The target, a DUF4351 domain-containing protein from Streptosporangiales, poses a problem of mixed chemistry. Its largely helical site places hydrophobic side chains among acidic and basic ones, so an antibody must cover the nonpolar surface while accommodating charges of both signs.

Target sequence: MASRTYEYKSEFARKYVAEGEARGEARGEARGMAKVILRAMAARGVAVSEEVRERIASCTSIDQLEAWGDRVAFVDSAEELFD

Starting antibody Fv: VH: QVQLVQSGAEVKKPGSSVKVSCKASGGDFSKRSIGWVRQAPGQGLEWVGSVHMGSGKANYARKFQGRVTITADKSSNIAYMELTSLRFEDTAVYYCARLAFGGYPTPGGEVVGGKDVWGQGTTVTVSS VL: QSALTQPPSASGSPGQSVTISCTGTYNDVGPIRLASWYQQHAGKVPKLMIFEAKNRPSGVPDRFSGSKSGNTASLTVSGLQAEDEADYYCSSLDLSERAVVFGGGTKLTVL

Modelled complex:
Amino acid sequence: MASRTYEYKSEFARKYVAEGEARGEARGEARGMAKVILRAMAARGVAVSEEVRERIASCTSIDQLEAWGDRVAFVDSAEELFD
Amino acid sequence: QVQLVQSGAEVKKPGSSVKVSCKASGGDFSKRSIGWVRQAPGQGLEWVGSVHMGSGKANYARKFQGRVTITADKSSNIAYMELTSLRFEDTAVYYCARLAFGGYPTPGGEVVGGKDVWGQGTTVTVSS
Amino acid sequence: QSALTQPPSASGSPGQSVTISCTGTYNDVGPIRLASWYQQHAGKVPKLMIFEAKNRPSGVPDRFSGSKSGNTASLTVSGLQAEDEADYYCSSLDLSERAVVFGGGTKLTVL
């Protein structure tokens, strides 16, 4: 009984930790991509408004960040990323 | 699943032109770019240019400006690369690709994301 | 017109580590942060092994690692295996030319 109860608690704890790690990894991935995009824009000398910076920095969609990454070297203005 | 399928091999004479197609399927490419990369026999990879599938805006490597046109048909998800005034040195395999950018470390330095997709390649032979 | 320089060849024995360098010209992004590494076996399409200098895509073995220092990116293959014999290309964005650039490629031979 005690052995089963302990194993059940441990299994529950492992599942909860795994779910938290998955969420943290997704947020970390998005933050990393946003940083690269913003640094590339700065290196190109493209002006980035506070609105655009916040929109990019707060984005959690990996697909959206990849789409912006496709264009960051090629756009003439920051607003063009949102076409 | 995401795929890029290219048109078949071409044999062309010097001075002529070739147009290679690249059909994207298995996903929404309207916000993505398709790049064109060629590889001459025994040589390395060389970027030719790219097109944003949604806007149709293209960018070209300086070496090819004036001879290459890269276009997108948004409704069919097909990208095209046309190269004109062909020379013997244009003999190569031409790939279309959706190149991956972005990503970041997870705890421990491993990564999630960053998935490239390549077409199978189209051999263009310029021969007299 | 490649701004990325790689050694034309590299070699190692099974189980060893081999490092391939990719040196670019200076740019404001810390130029190698955006570097990617592609593996290409003979007759096959290229495959992404590393992006953003050090990130591995899902499914790439952890014995492939990337690093950067100054304007040089490095790909290290540890625990070298016969199947690692291939051509390796670095790639990056040239922000001033608005272009993708590839290095000349490194042929890795497993002895």

The prefixes H: and L: mark the antibody's heavy and light chains, numbered sequentially along each, and target residues have no prefix. Nothing here is measured in a laboratory: structures and outcomes alike come from computational prediction. Each candidate is compared with the template, the best design up to that point.

Initially, CDR-H1 faces the acidic E66 and D70, CDR-H3 reaches toward M33 and I62, and the light chain lies along V36 to R44. Both chains meet the loop around F74.

## Candidate 1: CDR-L1

With L:R33Y, computed binding is essentially unchanged. The arginine lies against R39, a pairing of like charges. Tyrosine removes that pairing but only grazes V36, R39 and A40, perhaps gaining little in return for the lost contact. The starting design remains the template.

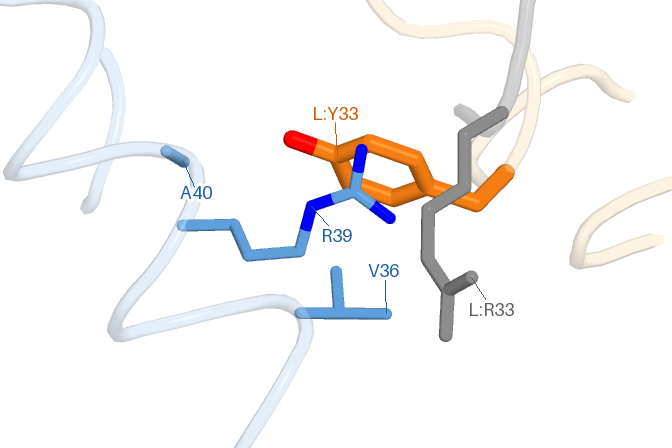
L:R33Y beside V36, R39 and A40, with the old side chain gray, the new one orange and target residues blue. Throughout, dashed lines are the polar contacts of just the one model drawn; some don't hold up in repeat predictions, and the text doesn't count them.

## Candidate 2: CDR-H2 and CDR-H3

H:H52F, H:F101I and H:Y104R together rank level with the template. H:F52 rests against R71 as the histidine does. H:I101 gives up the phenylalanine's packing against G69 and D70, while H:R104 keeps E29 and I62 but loses M33. Elsewhere, H:S33 loses its hydrogen bond to D70 and L:L93 gains contact with F74. These changes may offset one another, and none is kept.

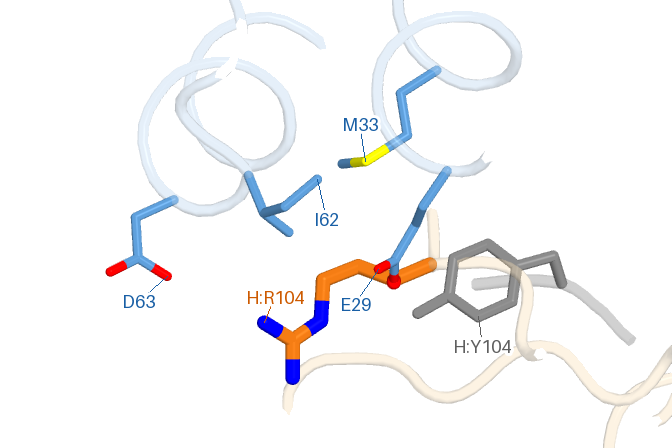
H:Y104R near E29, M33, I62 and D63, with the old binder laid onto the new pose.

## Candidate 3: heavy position 99

H:L99I makes no appreciable difference to the prediction. Both isomers only brush D70 from CDR-H3, which may explain the tolerance, although L:L34 loses contact with V36. Leucine stays.

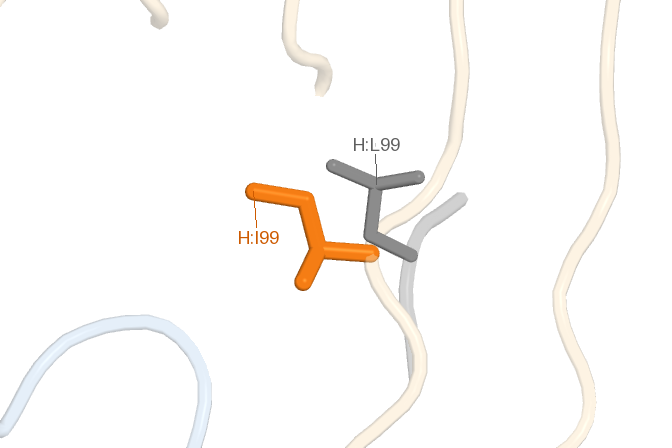
H:L99I, with no target residue close enough to be drawn.

## Candidate 4: CDR-H1

H:R32S is expected to reduce affinity. The arginine forms salt bridges with E66 and D70 and lies against A67, whereas the serine variant cannot be placed reliably. A short, neutral side chain presumably cannot span these acids or balance their charge. Arginine is retained.

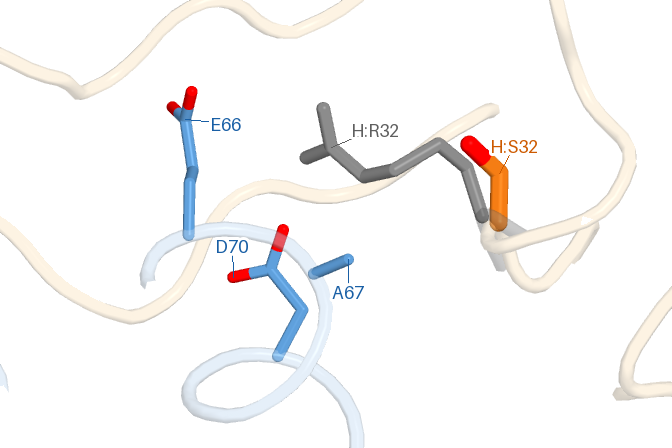
H:R32S with E66, A67 and D70.

## Candidate 5: heavy position 104

The H:Y104H candidate scores on a par with the template. The tyrosine, in CDR-H3, contacts E29, M33 and I62. The variant's pose is uncertain, so the tie does not show that histidine preserves those contacts, and the mutation is dropped.

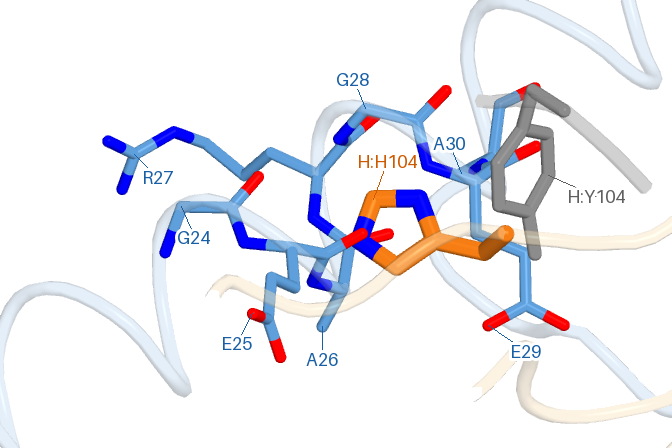
H:Y104H beside target residues G24 to A30, with the variant laid onto the earlier design's pose.

## Candidate 6: CDR-L1 and CDR-L2

When L:R33Y is combined with L:E52R and L:N55K, computed binding goes up sharply. Beforehand, L:E52 only skims V36 and L:N55 has no steady partner. Now L:R52 and L:K55 both form salt bridges with E29, and L:Y33 settles against V36 and R39. The unchanged H:F101 also gains the hydrophobic M33, V36 and I37.

Replacing an acid and an amide with bases plausibly suits the neighborhood of E29. Since L:R33Y alone is neutral, the gain seems to need at least one CDR-L2 mutation, but their shares cannot be separated. All three mutations enter the template.

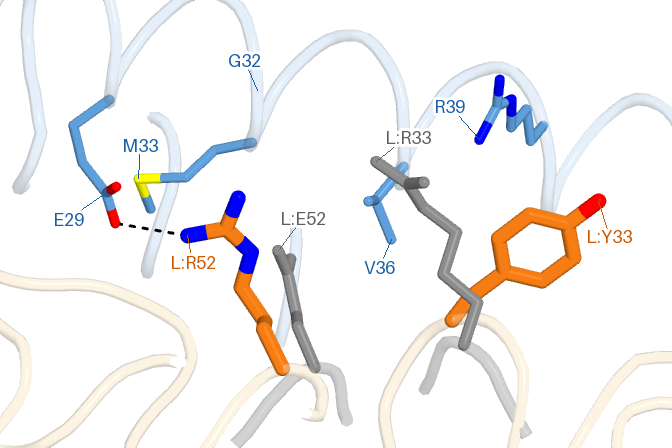
L:R33Y and L:E52R with E29, G32, M33, V36 and R39.

## Candidate 7: CDR-H3 and CDR-L2

H:F101Y, H:Y104T and L:K55E come out far behind in the prediction. In the template, H:F101 nestles among M33, V36 and I37, H:Y104 touches A26, E29 and I62, and L:K55 pairs with E29. The variant has no dependable pose. A hydroxyl in a nonpolar patch, a lost ring and an acid facing E29 could each contribute. The template stands.

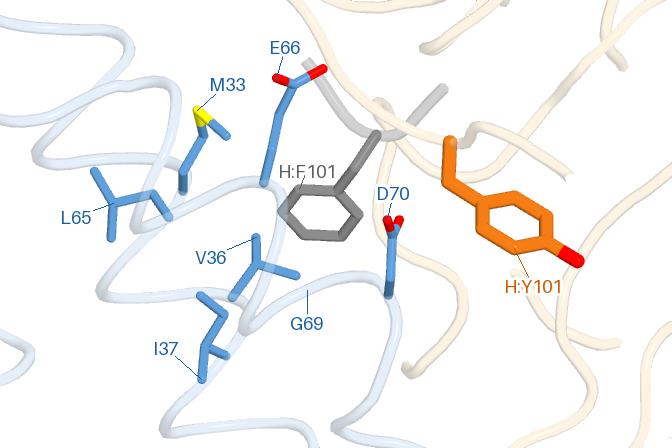
H:F101Y among M33, V36, I37, L65, E66, G69 and D70.

## Candidate 8: CDR-H1, CDR-H3 and CDR-L2

The combination of H:R32K, H:F101G and L:K55N ranks much lower, and its position on the target is unresolved. Glycine removes the ring that covers M33, V36 and I37, and asparagine removes a charge paired with E29. Lysine stays positive but may bridge E66 and D70 less well than arginine's broad guanidinium group. No single cause is isolated, and the set is discarded.

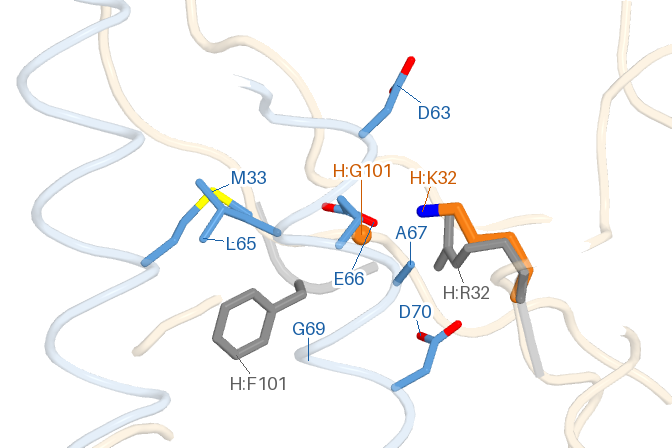
H:F101G and H:R32K near M33, E66 and D70, with the variant laid onto the earlier design's pose.

## Candidate 9: CDR-H2, CDR-H3 and CDR-L3

With H:H52N, H:A100G and L:L95V, computed binding goes down steeply. H:N52 has only a glancing contact with R71, against which the histidine rests, and the shorter L:V95 keeps R44 and A73 but loses A40. Position H:100 is marginal as either residue. H:S33 also loses its hydrogen bond to D70, as it does in the neutral candidate 2, so that loss is unlikely to be the whole explanation. Smaller side chains may loosen the fit in several places, and none is adopted.

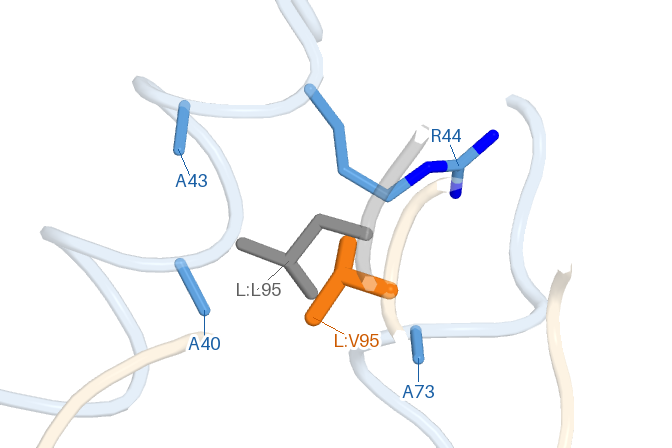
L:L95V with A40, A43, R44 and A73.

## Candidate 10: CDR-H3 and CDR-L3

H:F101Y, H:G102R and L:L93N score below the template. The pose shifts: H:Y101 leaves the hydrophobic patch, positions H:101 and H:102 lose their backbone hydrogen bonds to E66, and L:N93 touches F74 where leucine touches A73. L:R52 now pairs with E66, which H:R32 releases. The larger, more polar CDR-H3 residues may fit the original site poorly, though neither is tested alone. The template is unchanged.

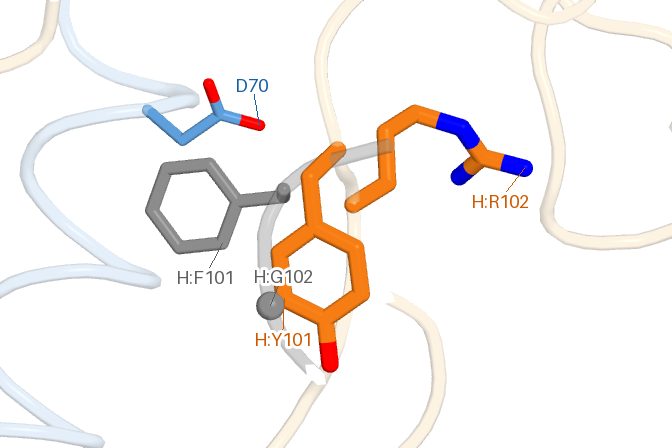
H:F101Y and H:G102R near D70, with the old binder laid onto the new pose.

## Candidate 11: both chains

H:S33A, H:S50P and L:R52T are expected to reduce affinity greatly. In the template, H:S33 hydrogen-bonds to D70, H:S50 lies at the edge of F74, and L:R52 pairs with E29. No trustworthy pose emerges for the variant. Threonine cannot supply the salt bridge, alanine may alter the fit against D70, and proline may distort CDR-H2. All three are set aside.

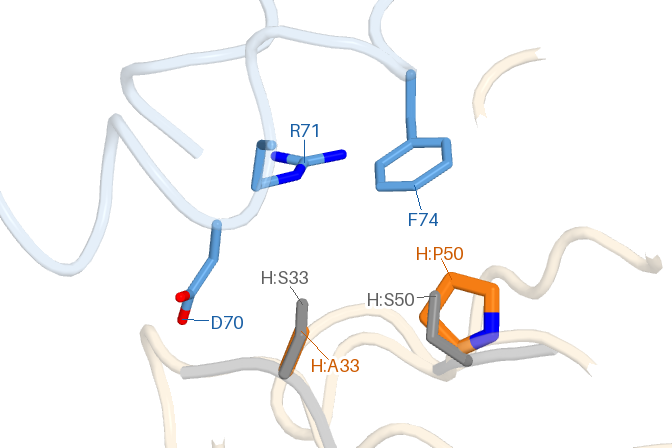
H:S33A and H:S50P near D70, R71 and F74, with the variant laid onto the earlier design's pose.

## Candidate 12: CDR-H1, CDR-L1 and CDR-L3

The candidate carrying H:R32Y, L:Y33Q and L:A99W ranks far lower and cannot be positioned with confidence. It gives up the charge facing E66 and D70 and the ring against V36 and R39, while adding bulk where L:A99 just reaches F74. The drop is consistent with candidate 4, although any of the three could contribute. None is carried forward.

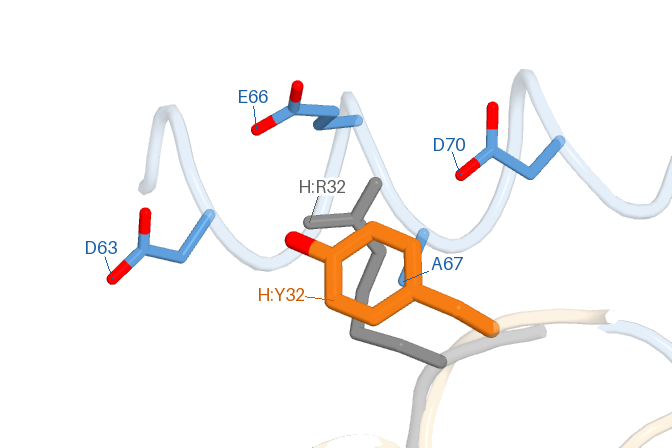
H:R32Y with D63, E66, A67 and D70.

## Candidate 13: light position 30

L:G30V comes out ahead in the prediction. Neither residue has a steady contact with the target, so the contacts do not explain the gain. Valine might restrict the flexibility of CDR-L1. It joins the template.

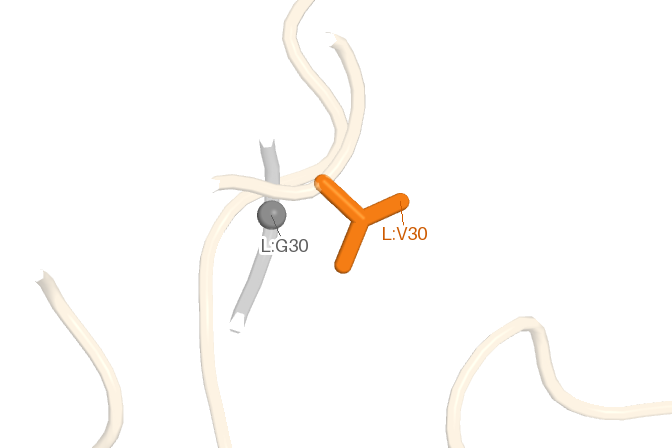
L:G30V, with no target residue close enough to be drawn.

## Candidate 14: light framework

L:F51W is expected to enhance affinity. Either ring only grazes E29, but with tryptophan the neighboring L:R52 gains contact with V36 and H:F101 with L65, while L:K55 loses its salt bridge to E29. The larger ring may act indirectly, by adjusting the packing around it. The mutation is kept.

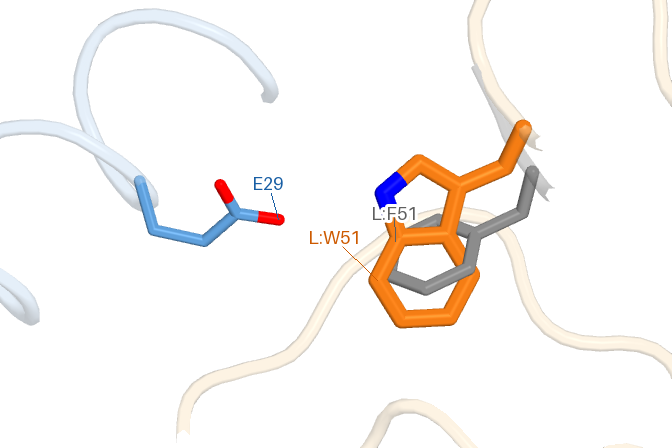
L:F51W beside E29.

## Candidate 15: heavy position 50

H:S50D scores far below the template. Serine and aspartate both make only marginal contact with F74 from CDR-H2, but H:K57 loses its salt bridge with D76. A carboxylate may be costly beside the nonpolar ring, or may disturb the nearby charge pairing. Serine stays.

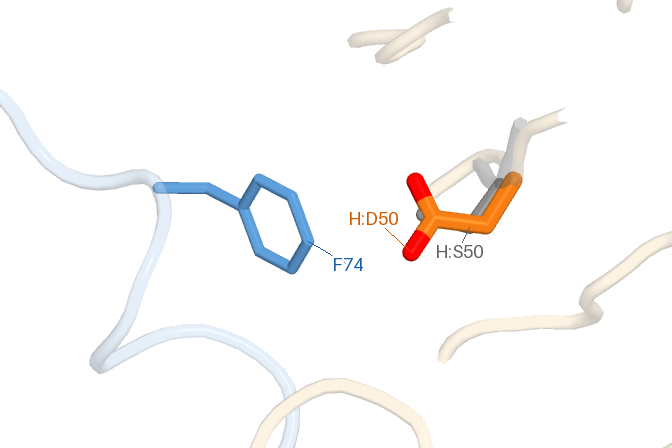
H:S50D beside F74.

## What the predictions favor

The best design is candidate 14, which carries L:G30V, L:R33Y, L:F51W, L:E52R and L:N55K with the heavy chain unchanged. It ranks far above the start, with a confidently modelled interface.

Final sequence: VH: QVQLVQSGAEVKKPGSSVKVSCKASGGDFSKRSIGWVRQAPGQGLEWVGSVHMGSGKANYARKFQGRVTITADKSSNIAYMELTSLRFEDTAVYYCARLAFGGYPTPGGEVVGGKDVWGQGTTVTVSS VL: QSALTQPPSASGSPGQSVTISCTGTYNDVVPIYLASWYQQHAGKVPKLMIWRAKKRPSGVPDRFSGSKSGNTASLTVSGLQAEDEADYYCSSLDLSERAVVFGGGTKLTVL

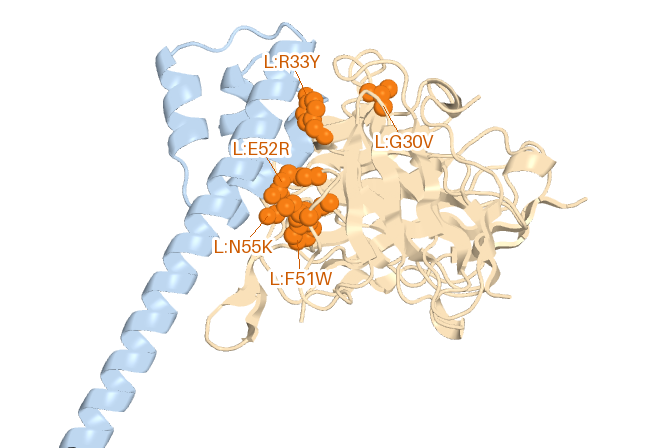
The final complex, with the target pale blue, the binder pale orange and side chains that differ from the start as orange spheres.

The predictions favor positive charge opposite the target's acids: arginine at H:32 for the E66 and D70 region, arginine at L:52 for E29, and H:K57 and L:R98 for D76. Of these, only H:R32 is tested alone. The salt bridge from L:K55 appears dispensable.

Nonpolar surface is best met by phenylalanine at H:101, against M33, V36, I37 and L65, although the evidence comes from combined mutations. L:Y33 covers V36 and R39, L:L93 and L:L95 meet A73, H:H52 meets R71, and H:W47 meets F74. Valine at L:30 and tryptophan at L:51 each improve computed binding with little or no direct contact.

The clearest things to avoid are serine at H:32 and aspartate at H:50. Less certainly, the predictions also disfavor removing the positive charge facing E29, adding polar bulk at H:101 and H:102, and shrinking several interface side chains at once.